Antibody Fv variants against Tctex-1

Our target is Tctex-1 from Coemansia: MSTDTAGTAPPDGLGYSVADIHKILRASVELAITPGEYRHAQLPTLHTNITTYADKKLAQLRPPNCKSIVTCTLVQNTGAGFHLANAMHWDGERDSVTTYKHETDGLVAVVSAYMVRCQ

Our starting Fv, with heavy (HC) and light (LC) chains each numbered sequentially, is: VH: QVQLQQSGPRLVRPSQTLSLTCAISGDSISRSRSLWSWIRQSPSRGLEWLGRTYVIIPNYDDYAVSVKSRITVNPDTSRNQFTLQLNSVTPEDTALYYCARMRLIFSSESMYLDYWGQGTLVTVSS VL: QSALTQPASVSGSPGQSITISCTGTSSDVELIDKLSWYQQHPDKAPKVLLYEVSKRPSGVSSRFSGSKSGNTASLTISGLQAEDQADYHCSSEANLNEFVFGGGTKLTVL

Backbone model:
């Protein structure tokens, strides 16, 4: 017996557009970050604003049996650089990760959304 | 002082496209915290929000479900204005149309319309 | 049908306080927290009075105040004046990125 209130068809594919997720991540960063000098004291507020916005918008489009994780990395842009990588053991037809990188003279922001089907 | 000045035709025939322009003075359309919106008002439906553009995020505009298939809101940053295009109009699209600046309070996602254009009464009839 | 419901009309006498209600659907628990109010005189564009329930933009009289209780927001006009006779609209950001208005309330000053 199916517990899916939307219907009985088995879920195939993602159930959302990766392009829509990418736009949400872009908006979460670009609407939150104003141009200007890097200010370390502002980062906790920026993290909260970015991740809260993205989480709420993702909730509007993800399927009922999907969980999402939003990560936000904010790094002062000194020119030194940094490297970030992911490894996933999952179902690539039903699970996804989308990343948006935003770079200003003072700040690099990397926001990722991991969308994972549960059952 | 922010002012929104509307222009465009006041009579449109059924099945044609309604186009209105909103020119902005005292502000820049490309400011990251402002969205730019169109609203209409009729006796039968009251105030009805139609759509908004975020400007800085291409193709991230929001439109009301009732018009989503027929509407486009286009920014023109070089002229500091934005336009409404509503396709395939019918007499039910007869209304007083407003443009407005929409403020976003990002932490709560609260939005409000702080400056409005003067309004343009558009009649759709043959 | 609208996510926000207002009474069609209210009335009061000069000097009194009156309250206009705006009730949201229970399915959108944040709708009332994001509520704004607009005043509209005949043949004029609306003007924002309050946002985020009770916050007043610069230039708006302190006679206009806002509150909420449960799923209902209230606009209170104290010291009612003849010039307060207008239509009053509530609005909010609803689910699925849709901005919505209430049906409007006509205030008559007796």
């Amino acid at each position: 017996m199916s517990t899916d209130t939307a219907g009985t068809a088995p879920p195939d594919g993602l159930g959302y557009s990766v392009a829509d997720i990418h736009k949400i991540l872009r908006a979460s960063v670009e609407l939150a970050i104003t141009p200007g000098e890097y200010r370390h004291a502002q980062l906790p507020t920026l993290h909260t604003n970015i991740t809260t916005y993205a989480d709420k918008k993702l909730a509007q489009l993800r399927p009922p049996n999907c969980k999402s994780i939003v990560t936000c990395t904010l790094v002062q842009n000194t020119g030194a650089g940094f490297h970030l990588a992911n490894a996933m053991h999952w179902d690539g037809e039903r699970d996804s990760v989308t990343t948006y990188k935003h770079e200003t003279d003072g700040l690099v922001a990397v926001v990722s959304a991991y969308m994972v089907r549960c059952q | 002082q922010v002012q929104l000045q509307q222009s465009g035709p006041r009579l449109v025939r059924p099945s044609q496209t309604l186009s209105l322009t909103c020119a902005i003075s005292g502000d820049s359309i490309s400011r990251s915290r402002s969205l730019w919106s169109w609203i209409r008002q009729s006796p039968s439906r009251g105030l009805e929000w139609l759509g908004r553009t975020y400007v800085i995020i291409p193709n991230y505009d929001d439109y009301a479900v009732s018009v989503k298939s027929r509407i486009t809101v286009n920014p023109d940053t070089s002229r500091n204005q934005f336009t409404l295009q509503l396709n395939s109009v019918t007499p039910e699209d007869t209304a007083l149309y407003y443009c407005a600046r929409m403020r976003l309070i990002f932490s709560s996602e609260s939005m409000y319309l702080d400056y409005w254009g003067q309004g343009t009464l558009v009649t759709v009839s043959s | 049908q609208s996510a926000l419901t207002q009474p069609a009309s209210v009335s009061g006498s000069p000097g009194q306080s009156i309250t206009i209600s705006c009730t949201g659907t229970s399915s959108d628990v944040e709708l009332i927290d994001k509520l704004s109010w607009y005043q509209q005189h005949p043949d004029k564009a609306p003007k924002v009075l309050l946002y985020e329930v009770s916050k007043r933009p610069s230039g708006v009289s302190s006679r206009f105040s806002g509150s909420k209780s449960g799923n209902t927001a209230s606009l209170t006009i104290s010291g009612l004046q003849a010039e307060d006779q207008a239509d009053y609209h509530c609005s909010s950001e609803a689910n699925l990125n849709e901005f919505v208005f209430g049906g409007g309330t006509k205030l008559t000053v007796l």

All the structures and binding effects here are computed, not measured.

Round 1. We begin with histidine in place of HC Ser32, a CDR-H1 residue that only grazes target Leu31. Predicted engagement of the target stays about the same. The histidine hydrogen-bonds to the backbone of target Glu30, Leu31 and Ile33, but these bonds may only repay the cost of displacing water. The starting design remains our parent, the best design so far, on which the next change is made.

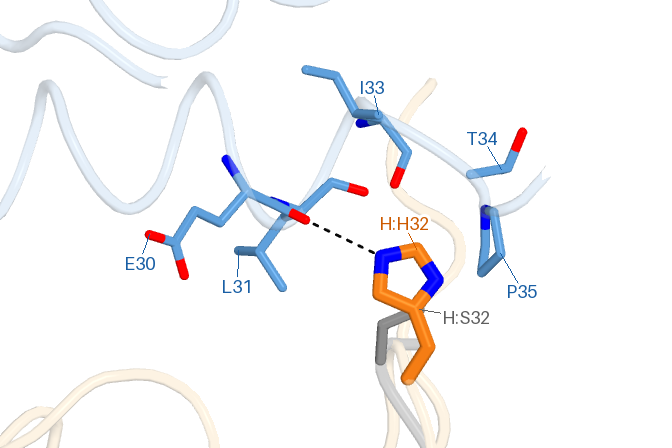
Histidine in place of HC Ser32, with the old side chain gray, the new one orange, and target Glu30, Leu31, Ile33, Thr34 and Pro35 blue. Throughout, dashed lines are the polar contacts of just the one model drawn; the text counts only contacts that most of the models share.

Round 2. Next comes tryptophan in place of HC Leu104, in CDR-H3, where the leucine also just brushes target Leu31. This change is predicted to strongly disfavor binding. No reliable pose emerges, so we can only suppose that the bulky indole has too little room. We keep the leucine.

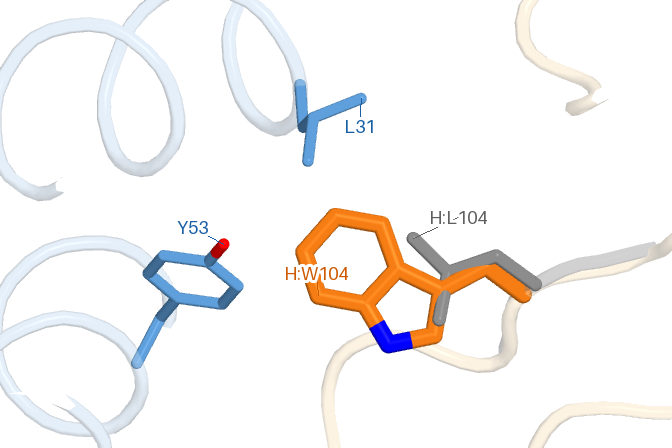
Tryptophan in place of HC Leu104, with target Leu31 and Tyr53.

Round 3. In CDR-L1 we put glutamine in place of LC Glu30, which forms a salt bridge with target Lys56. Per the model, this probably impairs recognition severely, and the variant cannot be placed on the target with confidence. Glutamine is about the size of glutamate but neutral, which points to the lost charge as the cause. The parent stands.

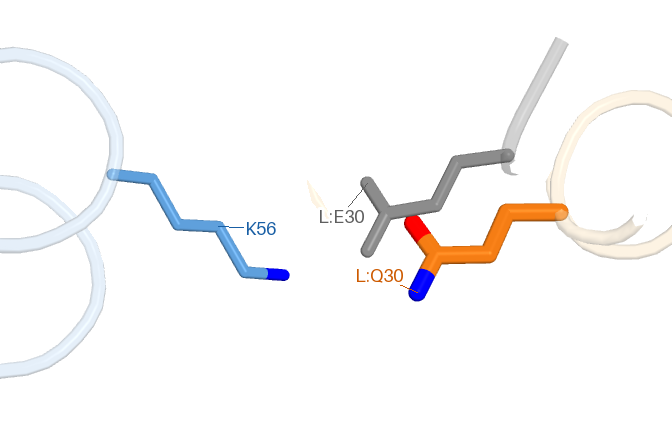
Glutamine in place of LC Glu30, with target Lys56.

Round 4. Now consider glycine in place of HC Asn59, a CDR-H2 residue with a backbone hydrogen bond to target Lys23. When you put glycine here, predicted affinity rises. The glycine itself hardly reaches that lysine, but nearby HC Ile56 gains a backbone hydrogen bond to target Arg26. Glycine allows backbone angles that other residues resist, so it may let the loop settle better against the target helix. This variant becomes the parent.

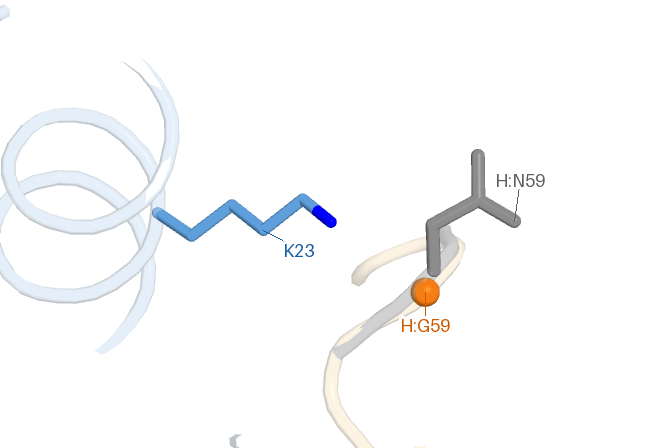
Glycine in place of HC Asn59, with target Lys23.

Round 5. In the same loop we try glutamine in place of HC Ile57, which rests against target Arg26, Ala27 and Leu31. Set against the parent, the variant is far inferior in modelled binding. The glutamine hydrogen-bonds to the backbone of target Lys23 and lies along Lys23 and Arg26, leaving Ala27 and Leu31 behind. The LC Glu30 salt bridge also goes. A polar amide seems a poor exchange for a branched hydrocarbon on this nonpolar patch, and isoleucine stays.

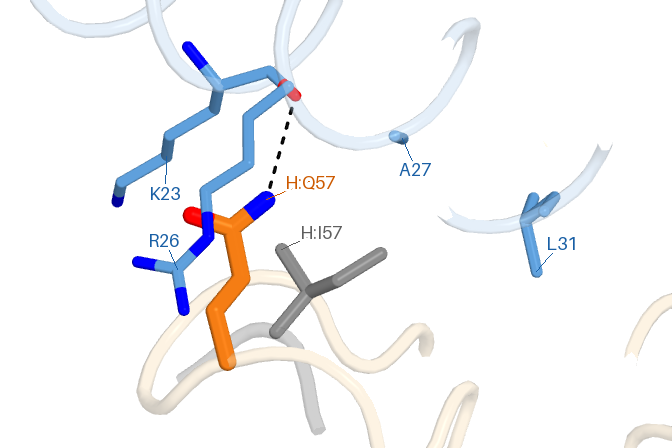
Glutamine in place of HC Ile57, with target Lys23, Arg26, Ala27 and Leu31.

Round 6. Two changes come together: proline in place of HC Ile57 and leucine in place of HC Tyr60. The isoleucine covers the patch just described, while the tyrosine leans on target Lys23 and Ala27 and hydrogen-bonds to target Tyr53. The prediction marks this variant as sharply affinity-lowering, and offers no trustworthy pose. Proline may distort the loop, and leucine lacks the tyrosine's hydroxyl, but we cannot divide the blame. Neither is kept.

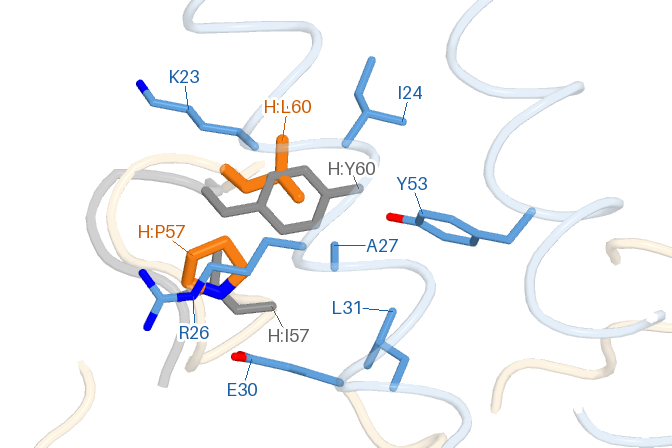
Proline in place of HC Ile57 and leucine in place of HC Tyr60, with target residues including Lys23, Arg26, Ala27, Leu31 and Tyr53.

Round 7. Still in CDR-H2, we put valine in place of HC Tyr54, which sits against target Leu31. Computed engagement of the target wanes steeply. Valine scarcely reaches the leucine, suggesting that a hydrophobic side chain here also needs size. Elsewhere, HC Arg52 comes close to the like-charged target Lys57, and LC Asn97 loses its hydrogen bond to target Gln60. We retain the tyrosine.

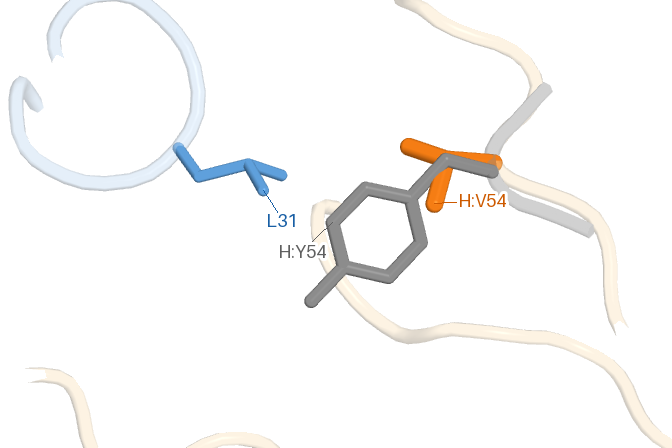
Valine in place of HC Tyr54, with target Leu31.

Round 8. We return to CDR-H3 for leucine in place of HC Glu109, which lies against target Tyr53 and Lys56. This change is predicted to favor binding. Leucine keeps both contacts and adds target Thr52, while LC Asn95 and LC Leu96 gain backbone hydrogen bonds to target Gln60 and Lys57, respectively. The glutamate makes no salt bridge here, so a nonpolar residue probably better suits the aromatic ring and the lysine's hydrocarbon stem. Leucine joins HC Gly59 in the parent.

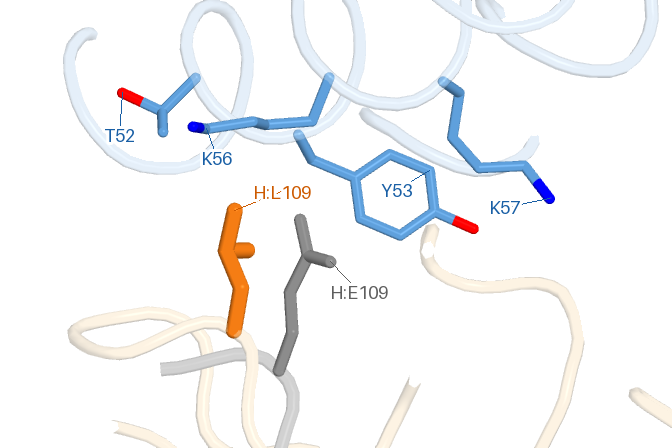
Leucine in place of HC Glu109, with target Thr52, Tyr53, Lys56 and Lys57.

Round 9. Here we pair aspartate in place of LC Glu30 with glutamate in place of LC Leu96. In the parent, LC Glu30 forms its salt bridge with target Lys56, and the CDR-L3 leucine touches target Tyr53, Lys56 and Lys57, with a backbone hydrogen bond to the last. Per the model, the pair probably leaves recognition intact. Yet neither new residue holds a steady target contact, and although LC Asn97 regains a hydrogen bond to target Lys57, the contacts do not readily explain the tolerance. Taken with round 3, this suggests that negative charge near LC position 30 matters more than one particular salt bridge. The parent is unchanged.

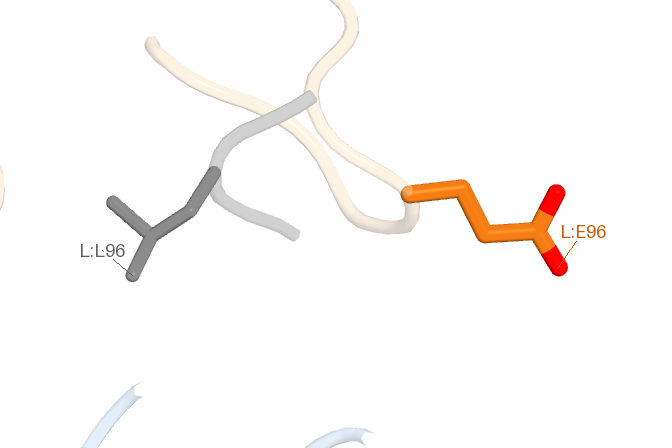
Glutamate in place of LC Leu96, with the old binder laid onto the new pose and no target residue near enough to draw.

Round 10. We now combine tryptophan in place of HC Arg31 with threonine in place of HC Ser107. The arginine, in CDR-H1, has no lasting target contact, and the serine, in CDR-H3, only skims target Asn49. When you make both changes, expected affinity rises. Tryptophan settles against target Pro35, and threonine lightly touches target Thr48, Asn49, Thr52 and Lys56. Aromatic rings often pair well with proline, and threonine's extra methyl may fill a little space, but neither change is tested alone. Both go into the parent.

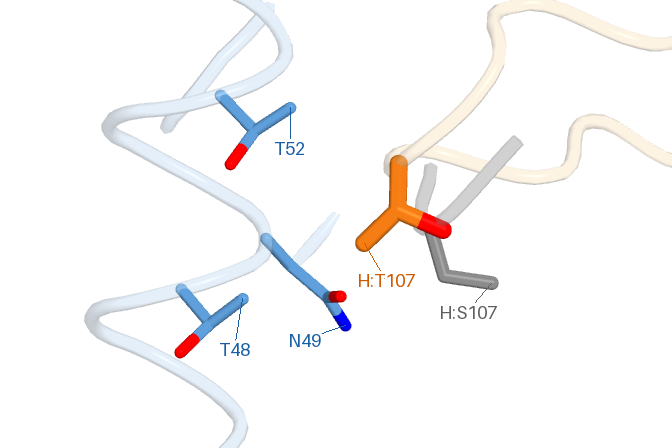
Threonine in place of HC Ser107, with target Thr48, Asn49 and Thr52 and the old binder laid onto the new pose.

Round 11. Next is glycine in place of HC Arg33, which hydrogen-bonds to the backbone of target Glu30 and contacts target Leu31, Thr34 and Pro35. Set against the parent, the variant is practically indistinguishable in predicted binding. Glycine makes a backbone-to-backbone hydrogen bond with target Leu31, and HC Ser32 bonds to the backbone of target Ile33. These may offset losing both the arginine's contacts and that between HC Trp31 and target Pro35. We stay with arginine.

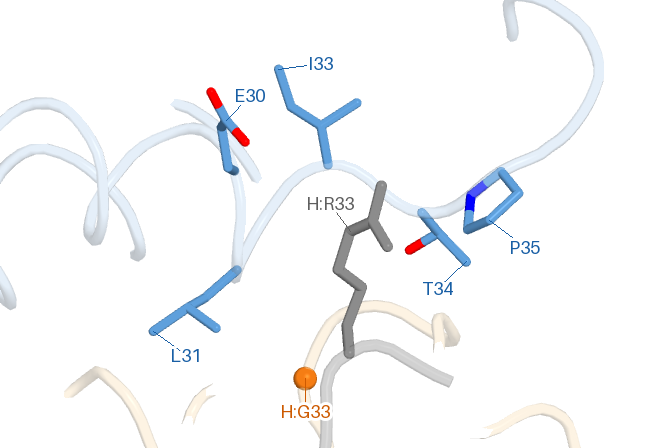
Glycine in place of HC Arg33, with target Glu30, Leu31, Ile33, Thr34 and Pro35.

Round 12. We try tyrosine in place of HC Leu109, which in this parent nestles against target Tyr53, Lys56 and Lys57. The calculation classes the variant as strongly affinity-lowering. Tyrosine touches target Asn49 and Tyr53 and hydrogen-bonds to the Asn49 backbone, but leaves both lysines. The pose shifts, and HC Trp31, Ile57 and Gly59 each lose a contact. The larger ring probably cannot fit without displacing the binder, so leucine remains.

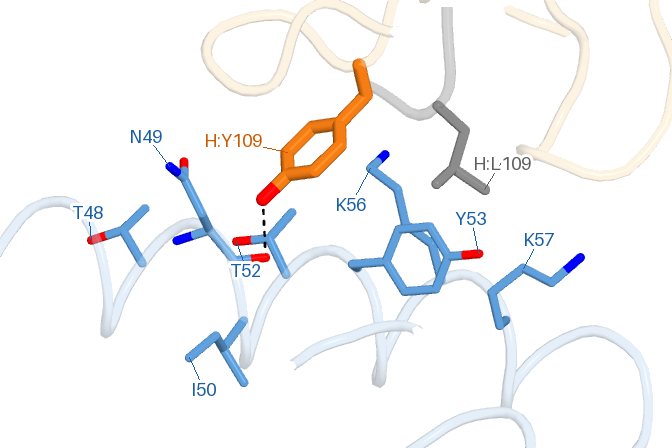
Tyrosine in place of HC Leu109, with target residues including Asn49, Tyr53, Lys56 and Lys57.

Round 13. Back in CDR-H2, we put serine in place of HC Ile56 and methionine in place of HC Ile57. The first isoleucine touches target Glu30 and has a backbone hydrogen bond to target Arg26, and the second covers target Arg26, Ala27 and Leu31. Modelled engagement of the target drops greatly. In a shifted pose, serine makes only glancing contact, and methionine misses target Leu31. The loop may depend on compact, branched hydrophobic residues, though either change could be responsible. We carry neither forward.

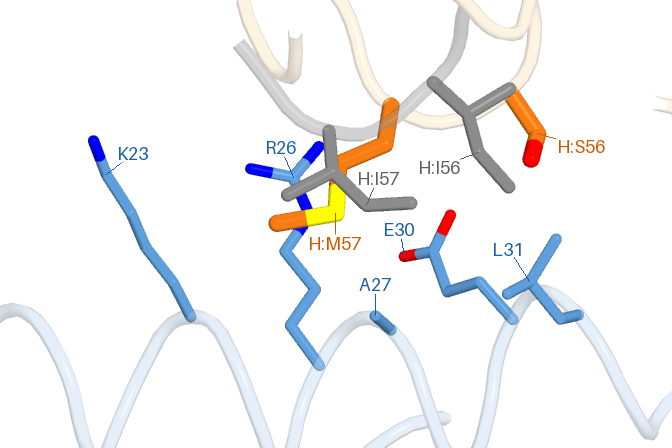
Serine in place of HC Ile56 and methionine in place of HC Ile57, with target Lys23, Arg26, Ala27, Glu30 and Leu31.

Round 14. We put valine in place of HC Tyr60, which lies over target Lys23, Ile24 and Ala27 and hydrogen-bonds to target Tyr53. This change is predicted to disfavor binding heavily. Valine keeps the three packing partners but cannot make the hydrogen bond, and HC Ile56 loses its backbone bond to target Arg26. The tyrosine's reach and hydroxyl probably help the binder span two helices. The parent stays.

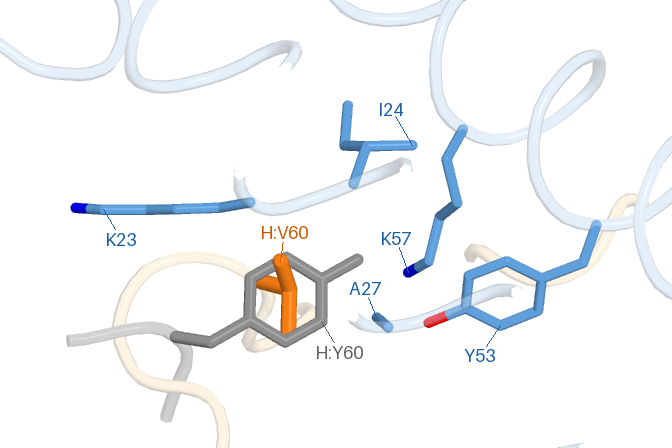
Valine in place of HC Tyr60, with target Lys23, Ile24, Ala27, Tyr53 and Lys57.

The best design overall is therefore the round 10 variant, carrying HC Trp31, Gly59, Thr107 and Leu109, and it is predicted to bind far better than the start.

Its sequence is: VH: QVQLQQSGPRLVRPSQTLSLTCAISGDSISWSRSLWSWIRQSPSRGLEWLGRTYVIIPGYDDYAVSVKSRITVNPDTSRNQFTLQLNSVTPEDTALYYCARMRLIFTSLSMYLDYWGQGTLVTVSS VL: QSALTQPASVSGSPGQSITISCTGTSSDVELIDKLSWYQQHPDKAPKVLLYEVSKRPSGVSSRFSGSKSGNTASLTISGLQAEDQADYHCSSEANLNEFVFGGGTKLTVL

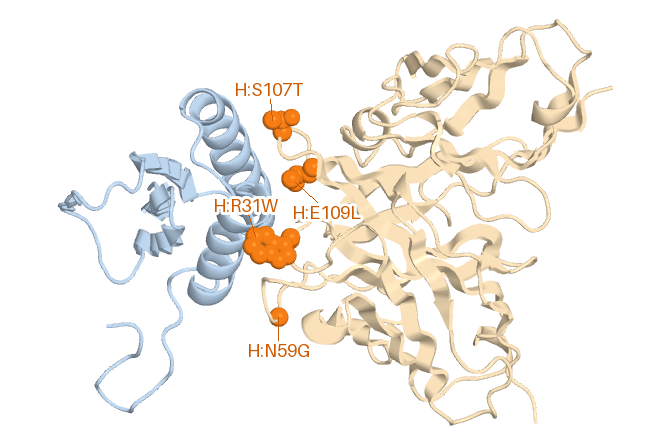
The whole final complex, with the target pale blue, the binder pale orange, and side chains that differ from the start as orange spheres.

So what does this target want? Along the target helix bearing Lys23, Ala27 and Leu31, the predictions favor close hydrophobic cover from CDR-H2: a large ring at HC 54, isoleucine at HC 57, flexible glycine at HC 59, and a tyrosine at HC 60 that reaches target Tyr53. HC Phe106, never varied, also spans target Leu31 and Tyr53.

On the helix bearing target Tyr53, Lys56 and Lys57, they favor medium-sized nonpolar side chains, leucine at HC 104 and 109, with an acidic residue nearby at LC 30. Tryptophan at HC 31 and threonine at HC 107 are favored as a pair, while HC 32 and 33 each tolerate the change tried.

The predictions argue against shrinking the CDR-H2 tyrosines, making HC 57 polar, putting large aromatics at HC 104 or 109, and neutralizing LC 30. They also suggest that a new hydrogen bond is poor compensation when established packing is lost.